# Swapping residues in a nanobody against phosphoribosylglycinamide formyltransferase

The target was a bacterial phosphoribosylglycinamide formyltransferase.

Target sequence: MSEQQIERVRRLCLALPETSEKLSHGEPTFFVVKKVFVMFANNHHDDGRIAVWLPVPPGAQPALIASSPEAYFRPPYVGHRGWVGIELGRISDDDLNYHIQVAWELIAPKRLLARRDNLP

Starting nanobody, numbered sequentially along the chain: ELQLVESGGGLVQAGGSLTVSCAASGRPFSDFVMGWSRQAPGKERELVAVILKTGWYFYADTVKGRFTISRDNAKNTLYLQMNSLKPEDTAMYYCAARDFTENMQRYWGQGTQVTVSG

Computed backbone of the complex, before any changes:
Amino acid sequence: MSEQQIERVRRLCLALPETSEKLSHGEPTFFVVKKVFVMFANNHHDDGRIAVWLPVPPGAQPALIASSPEAYFRPPYVGHRGWVGIELGRISDDDLNYHIQVAWELIAPKRLLARRDNLP
Amino acid sequence: ELQLVESGGGLVQAGGSLTVSCAASGRPFSDFVMGWSRQAPGKERELVAVILKTGWYFYADTVKGRFTISRDNAKNTLYLQMNSLKPEDTAMYYCAARDFTENMQRYWGQGTQVTVSG
């Protein structure tokens, strides 16, 4: 259900440094400092999905979609920038956490990346 | 604690093939998302390939169709088969892992050098 899925996403996103949540266009949206790194999308444009949209490394969007089209899709608005949509009911917690952490790393300012990488 | 040791690097001619390996020890291989990154001289480290828990593989556009990531769970070893090698593939290749139970902390090996001549 959508409440369980947003709580799952919220927990994973807000465990990361300098993250916050606010509504954007009526949906929970997660930020590192001042930049979006995860967007929650509940039945956006009547697509019947409970999903997140998040950035992935260059080239990963078409590869993810081709290999697991039941879980990954091209989201509106941000899909042209290479972001991917993930159907939350069709992804494991471990794989979702991996994607959320990579999204954070792609968006976070370098000061956060260097400090995290330099700590034991 | 997880330890990662890469091996199998070397010198190879353009158009040739090479397999690099990563042996994991200290913790079960299944605790981690595994992947390969590389760093060419004077360049930033780039992600090459990743294995996800869903059995899906990701490949960077620069290696798609030429490289294959795989794992042997019995040997606790990750592989990267590299075919149709180009001089641009010359780099230090690093095995990487992320721990789900420790805030997805990243682990790196020391790397293995791959040099493509010609």

All structures and binding effects here were computed rather than measured, so they may be mistaken.

## Step 1: R106I

Swapping Arg106 in the nanobody's CDR3 for isoleucine weakened predicted binding. The arginine had formed a salt bridge with target Glu105, which an uncharged side chain cannot do. The variant could not be placed reliably on the target, however, so the cause of the drop remained uncertain. The starting design stayed as the parent sequence.

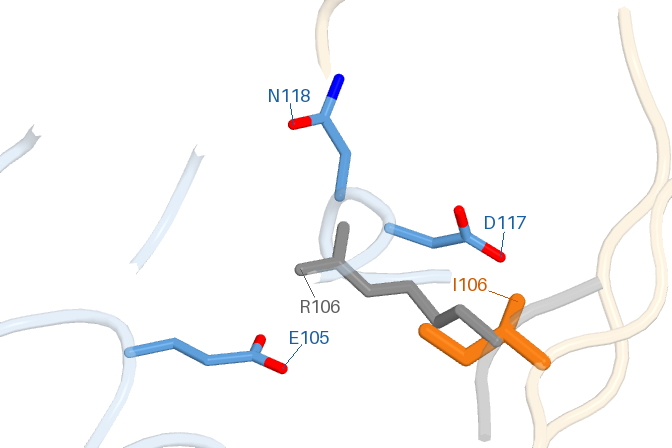
R106I near target Glu105, Asp117 and Asn118, with the old side chain in gray, the new one in orange and target residues in blue. These views use one predicted model apiece and draw its polar contacts as dashes; the description keeps to bonds found in a majority of the models.

## Step 2: R98N

R98N, also in CDR3, underperformed in silico and was dropped. Nanobody Arg98 had rested against target Tyr98, hydrogen-bonded to Gln101 and paired with the charge of Glu105. Asparagine is shorter and neutral, so it probably could not cover the same ground, though there was no dependable model of the complex to confirm this.

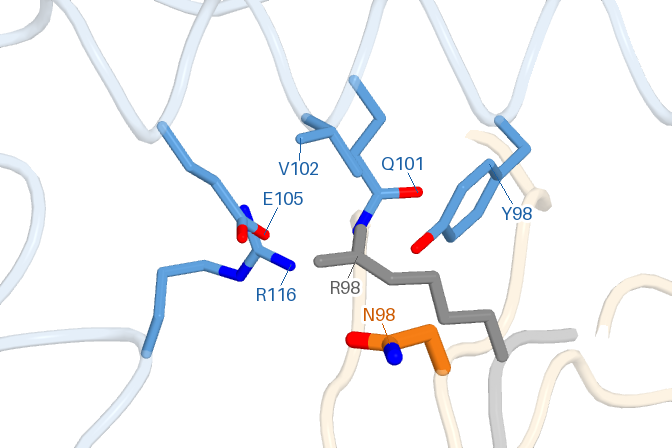
R98N among target Tyr98, Gln101, Glu105 and Arg116.

## Step 3: W56A

Predicted binding improved with W56A in CDR2. The tryptophan had lain against target Ala63, Leu64 and Ser67, with a hydrogen bond to the serine, whereas alanine only grazed Leu64, Ser67, Ser68 and Tyr72.

Its neighbors gained contacts, though: nanobody Tyr57 now met target Ser67, and nanobody Phe58 reached target Tyr98. The bulky indole may have been keeping the rest of the loop from settling in. This variant became the parent sequence.

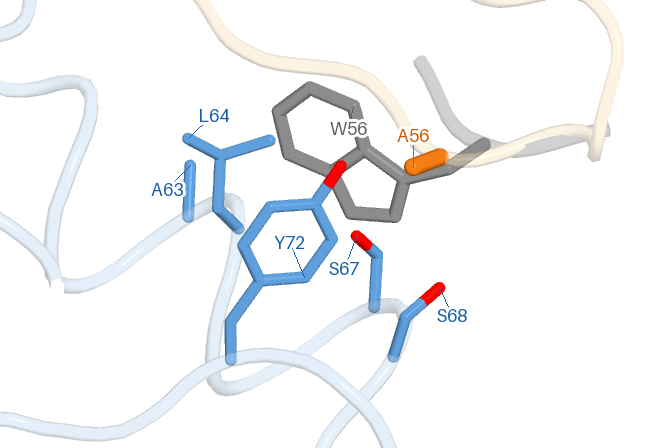
W56A beside target Ala63, Leu64, Ser67, Ser68 and Tyr72.

## Step 4: R106L

R106L left predicted binding essentially unchanged. Leucine gave up the salt bridge to target Glu105 and only brushed Asp117 and Pro120, while nanobody Met104 lost its contact with target Arg116. That salt bridge therefore looked dispensable, at least in this background. With no clear gain, the parent sequence kept Arg106.

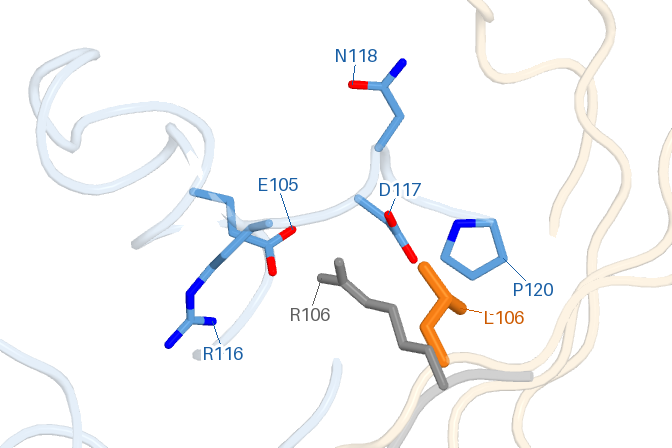
R106L with target Glu105, Arg116, Asp117 and Pro120.

## Step 5: T54G

With T54G in CDR2, predicted binding became much stronger. Threonine had touched and hydrogen-bonded to target Asp95. Glycine bonded to the same residue through the backbone, and nanobody Ala56 gained a firmer contact with target Tyr72.

Glycine takes up minimal room and allows backbone angles that other residues resist, and either property could have let the loop sit more comfortably. The swap joined W56A in the parent sequence.

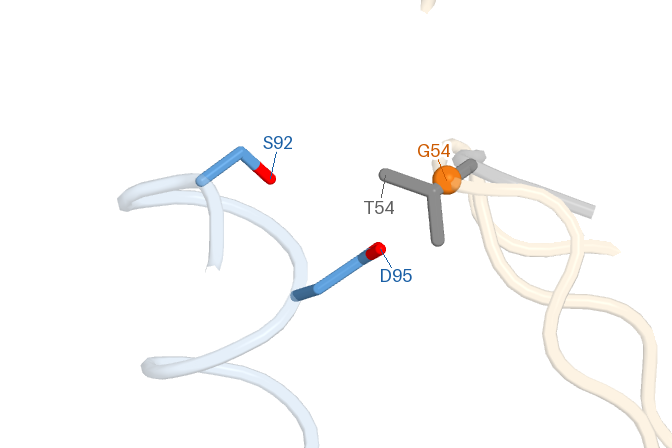
T54G next to target Ser92 and Asp95.

## Step 6: G54L

Replacing the new glycine with leucine reduced predicted binding. Leucine preserved the backbone hydrogen bond to target Asp95 and added contacts with Ile91 and Ser92, so the contacts alone did not explain the loss. Glycine's backbone freedom may have been worth more than the extra packing, and it stayed.

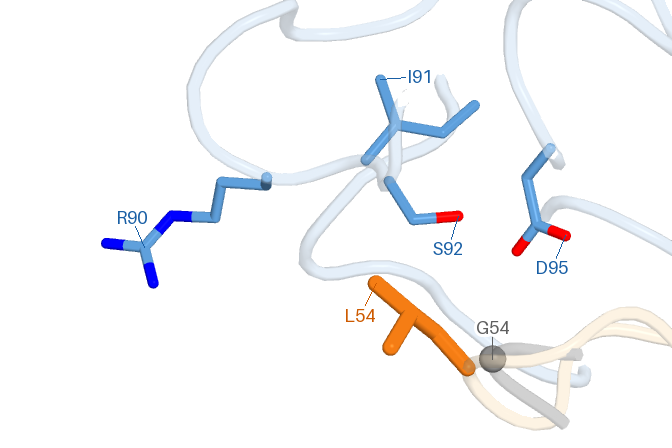
G54L alongside target Arg90, Ile91, Ser92 and Asp95.

## Step 7: V50L

The CDR2 swap V50L was expected to reduce affinity sharply and was discarded. Both side chains sat against target Tyr98, but with leucine present, nanobody Phe58 lost contact with target Pro57. One extra carbon in a snug site may have been enough to disturb the packing nearby.

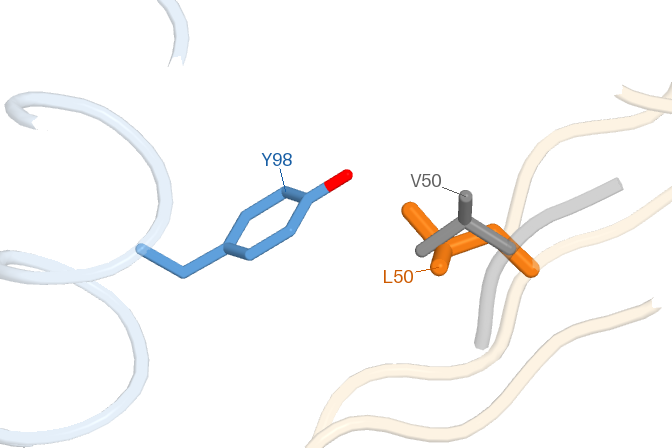
V50L and target Tyr98.

## Step 8: G54R

G54R underperformed the parent sequence in silico. Arginine retained the backbone hydrogen bond to target Asp95 and leaned on Ser92, but it formed no salt bridge with the aspartate. As with leucine, added contact did not seem to repay the loss of glycine, so the swap was set aside.

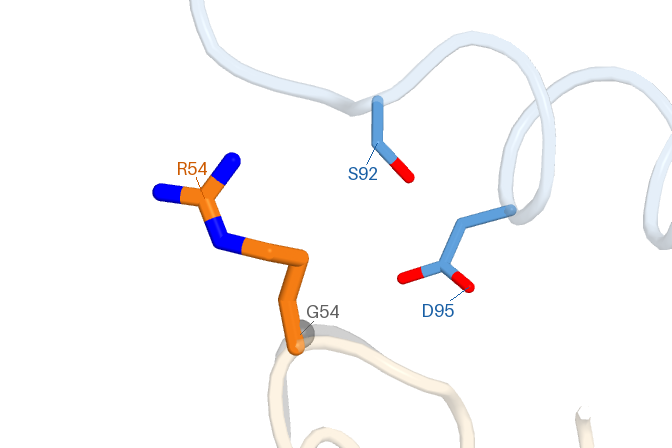
G54R near target Ser92 and Asp95.

## Step 9: G54H

Predicted binding was also weaker with G54H. Histidine made only glancing contact with target Ser92 and Asp95, and the backbone hydrogen bond disappeared. Glycine had now beaten polar, hydrophobic, charged and aromatic alternatives, which suggested a constraint of space or loop geometry. It remained in place.

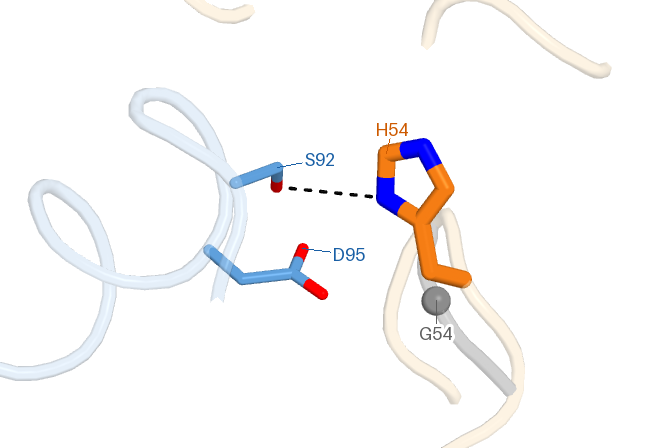
G54H beside target Ser92 and Asp95.

## Step 10: R98Q

R98Q caused a large fall in predicted binding. In the parent sequence, nanobody Arg98 lay against target Tyr98 and formed a salt bridge with Glu105. Glutamine did neither, merely skimming target Gln101, Arg116, Leu119 and Pro120. Together with R98N, this implied that a neutral amide could not stand in for arginine's reach or charge, and Arg98 was retained.

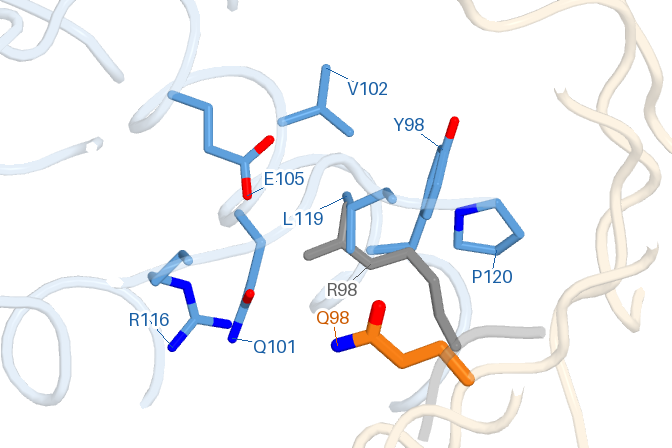
R98Q amid target Tyr98, Gln101, Glu105, Arg116, Leu119 and Pro120.

## Step 11: T101V

T101V in CDR3 made little difference to predicted binding and was not carried forward. The nanobody's threonine had scarcely reached target Gln101, and valine found no consistent partner. Exchanging a hydroxyl for a methyl group probably mattered little at the fringe of the interface.

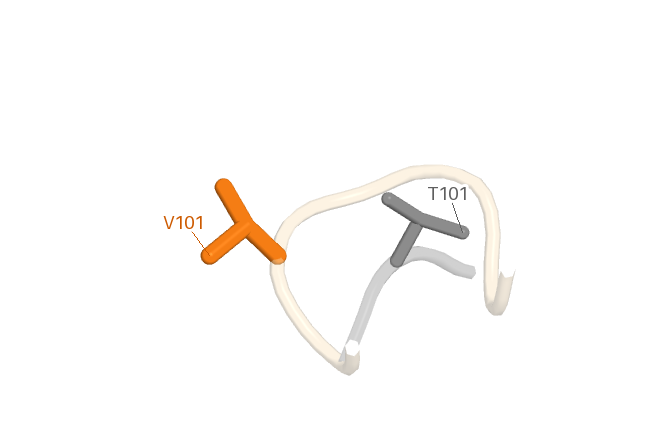
T101V with the old binder laid onto the new pose and no target residue close enough to draw.

## Step 12: L52F

L52F in CDR2 was expected to reduce affinity. Nanobody Leu52 had nestled against target Asp95, Tyr98 and His99, and phenylalanine kept those partners while adding Leu64. The contacts offered no clear cause, although a larger, rigid ring may have fitted less easily. Leucine stayed.

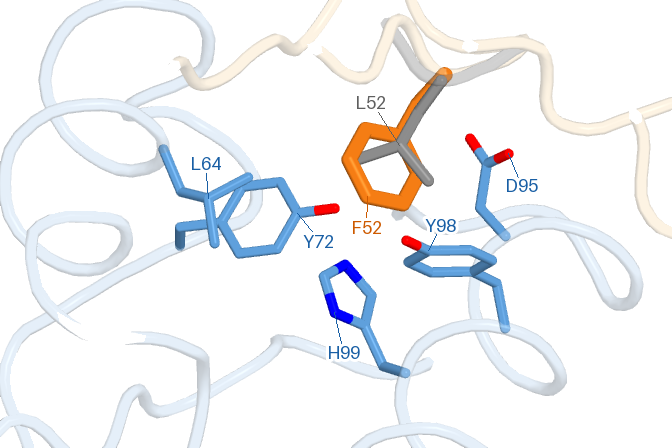
L52F among target Leu64, Tyr72, Asp95, Tyr98 and His99.

## Step 13: L52I

Predicted binding was far weaker with L52I, which was also dropped. Isoleucine still met target Asp95 and Tyr98 but no longer reached His99. It has the same atoms as leucine and branches closer to the backbone, so this site appeared sensitive to shape even when size was held constant.

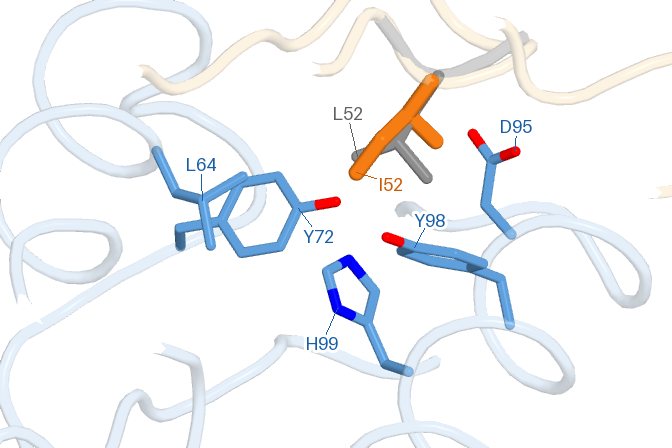
L52I with target Asp95, Tyr98 and His99.

## Step 14: L52H

L52H underperformed by a wide margin in silico. No trustworthy binding arrangement emerged, leaving the fate of the contacts with target Asp95, Tyr98 and His99 unknown. A flat, polar ring was plausibly a poor match for a space that suited leucine, which the parent sequence kept.

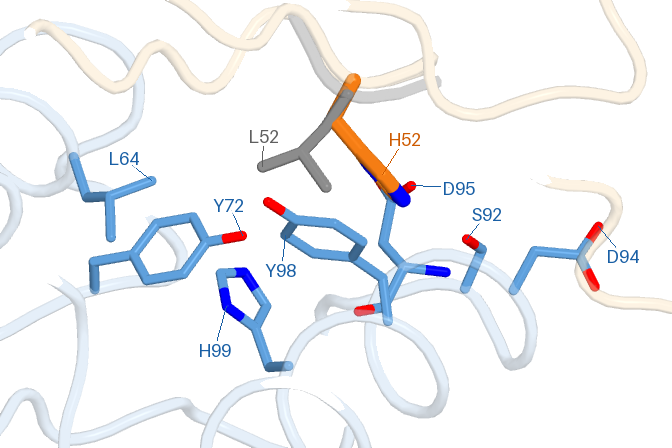
L52H laid onto the earlier design's pose, near target Asp95, Tyr98 and His99.

## Step 15: M104G

M104G in CDR3 strengthened predicted binding. Methionine had contacted target Leu16, Gln101 and Trp104, while glycine made only faint contact with Gln101.

Elsewhere, nanobody Arg98 gave up its salt bridge to target Glu105, settled against target Pro120 and hydrogen-bonded to that residue's backbone. Nanobody Trp108 also gained a hydrogen bond to target Asp117. Removing the long side chain may have helped the nanobody engage the end of the target chain. The swap entered the parent sequence.

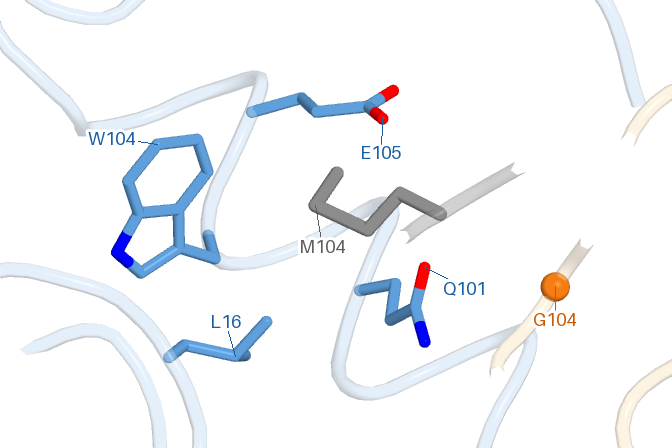
M104G near target Leu16, Gln101, Trp104 and Glu105.

## Step 16: Y57N

Y57N in CDR2 lowered predicted binding and was not kept. Asparagine preserved the backbone hydrogen bond to target Ser67 but lost the tyrosine's packing there. Nanobody Leu47 and Val50 both parted from target Pro120, and Val50 also left target Tyr98. Nanobody Arg98 regained its salt bridge to target Glu105, apparently too little to compensate. The tyrosine may have helped position the wider interface.

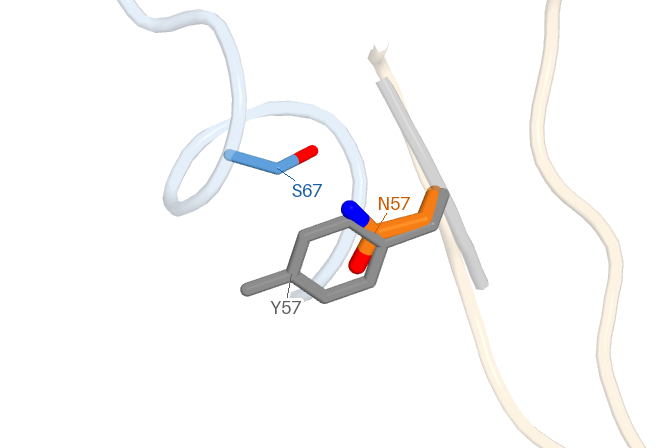
Y57N next to target Ser67.

## The final design: T54G+W56A+M104G

The best design overall carried T54G+W56A+M104G. Its predicted binding was far stronger than that of the starting nanobody, and its interface was modelled with confidence.

Final sequence: ELQLVESGGGLVQAGGSLTVSCAASGRPFSDFVMGWSRQAPGKERELVAVILKGGAYFYADTVKGRFTISRDNAKNTLYLQMNSLKPEDTAMYYCAARDFTENGQRYWGQGTQVTVSG

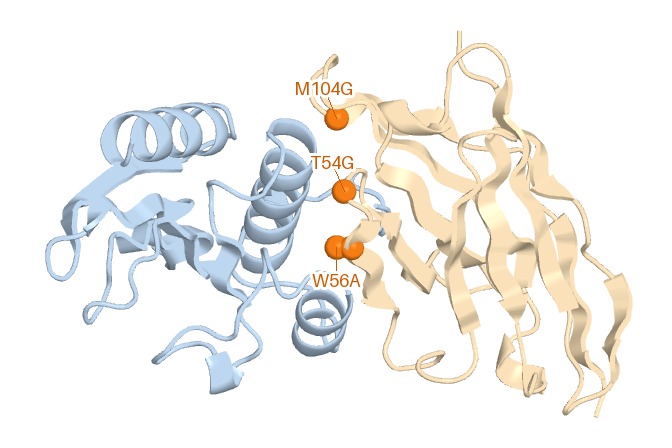
The whole final complex, with the target in pale blue, the nanobody in pale orange and T54G+W56A+M104G marked by orange spheres.

## What this target wants from a binder

The predictions favored a hydrophobic cluster around the target's helical Tyr98, built from nanobody Val33, Val50, Leu52, Phe58 and Phe100. The two members tested were demanding. Position 50 preferred valine to leucine, and position 52 preferred leucine to its isomer or to a ring, so even conservative swaps there look best avoided.

Nanobody position 98 favored a long, positive arginine over neutral amides. In the final model it bonded to target Gln101 and Pro120, so its value seemed to extend beyond any one salt bridge. Nanobody Lys53 paired with target Asp94, and framework residues including Leu47 and Trp108 held the target's Asp117 to Pro120 stretch, although none of these was varied. Nanobody position 101 tolerated valine, while position 106 tolerated leucine but, in an earlier background, not isoleucine.

Around this core, the predictions favored tyrosine at nanobody position 57, against target Ser67, and very small residues at three loop sites: glycine at 54, alanine at 56 and glycine at 104. They argued against bulk at those sites, where larger side chains often touched more of the target yet gave weaker predicted binding.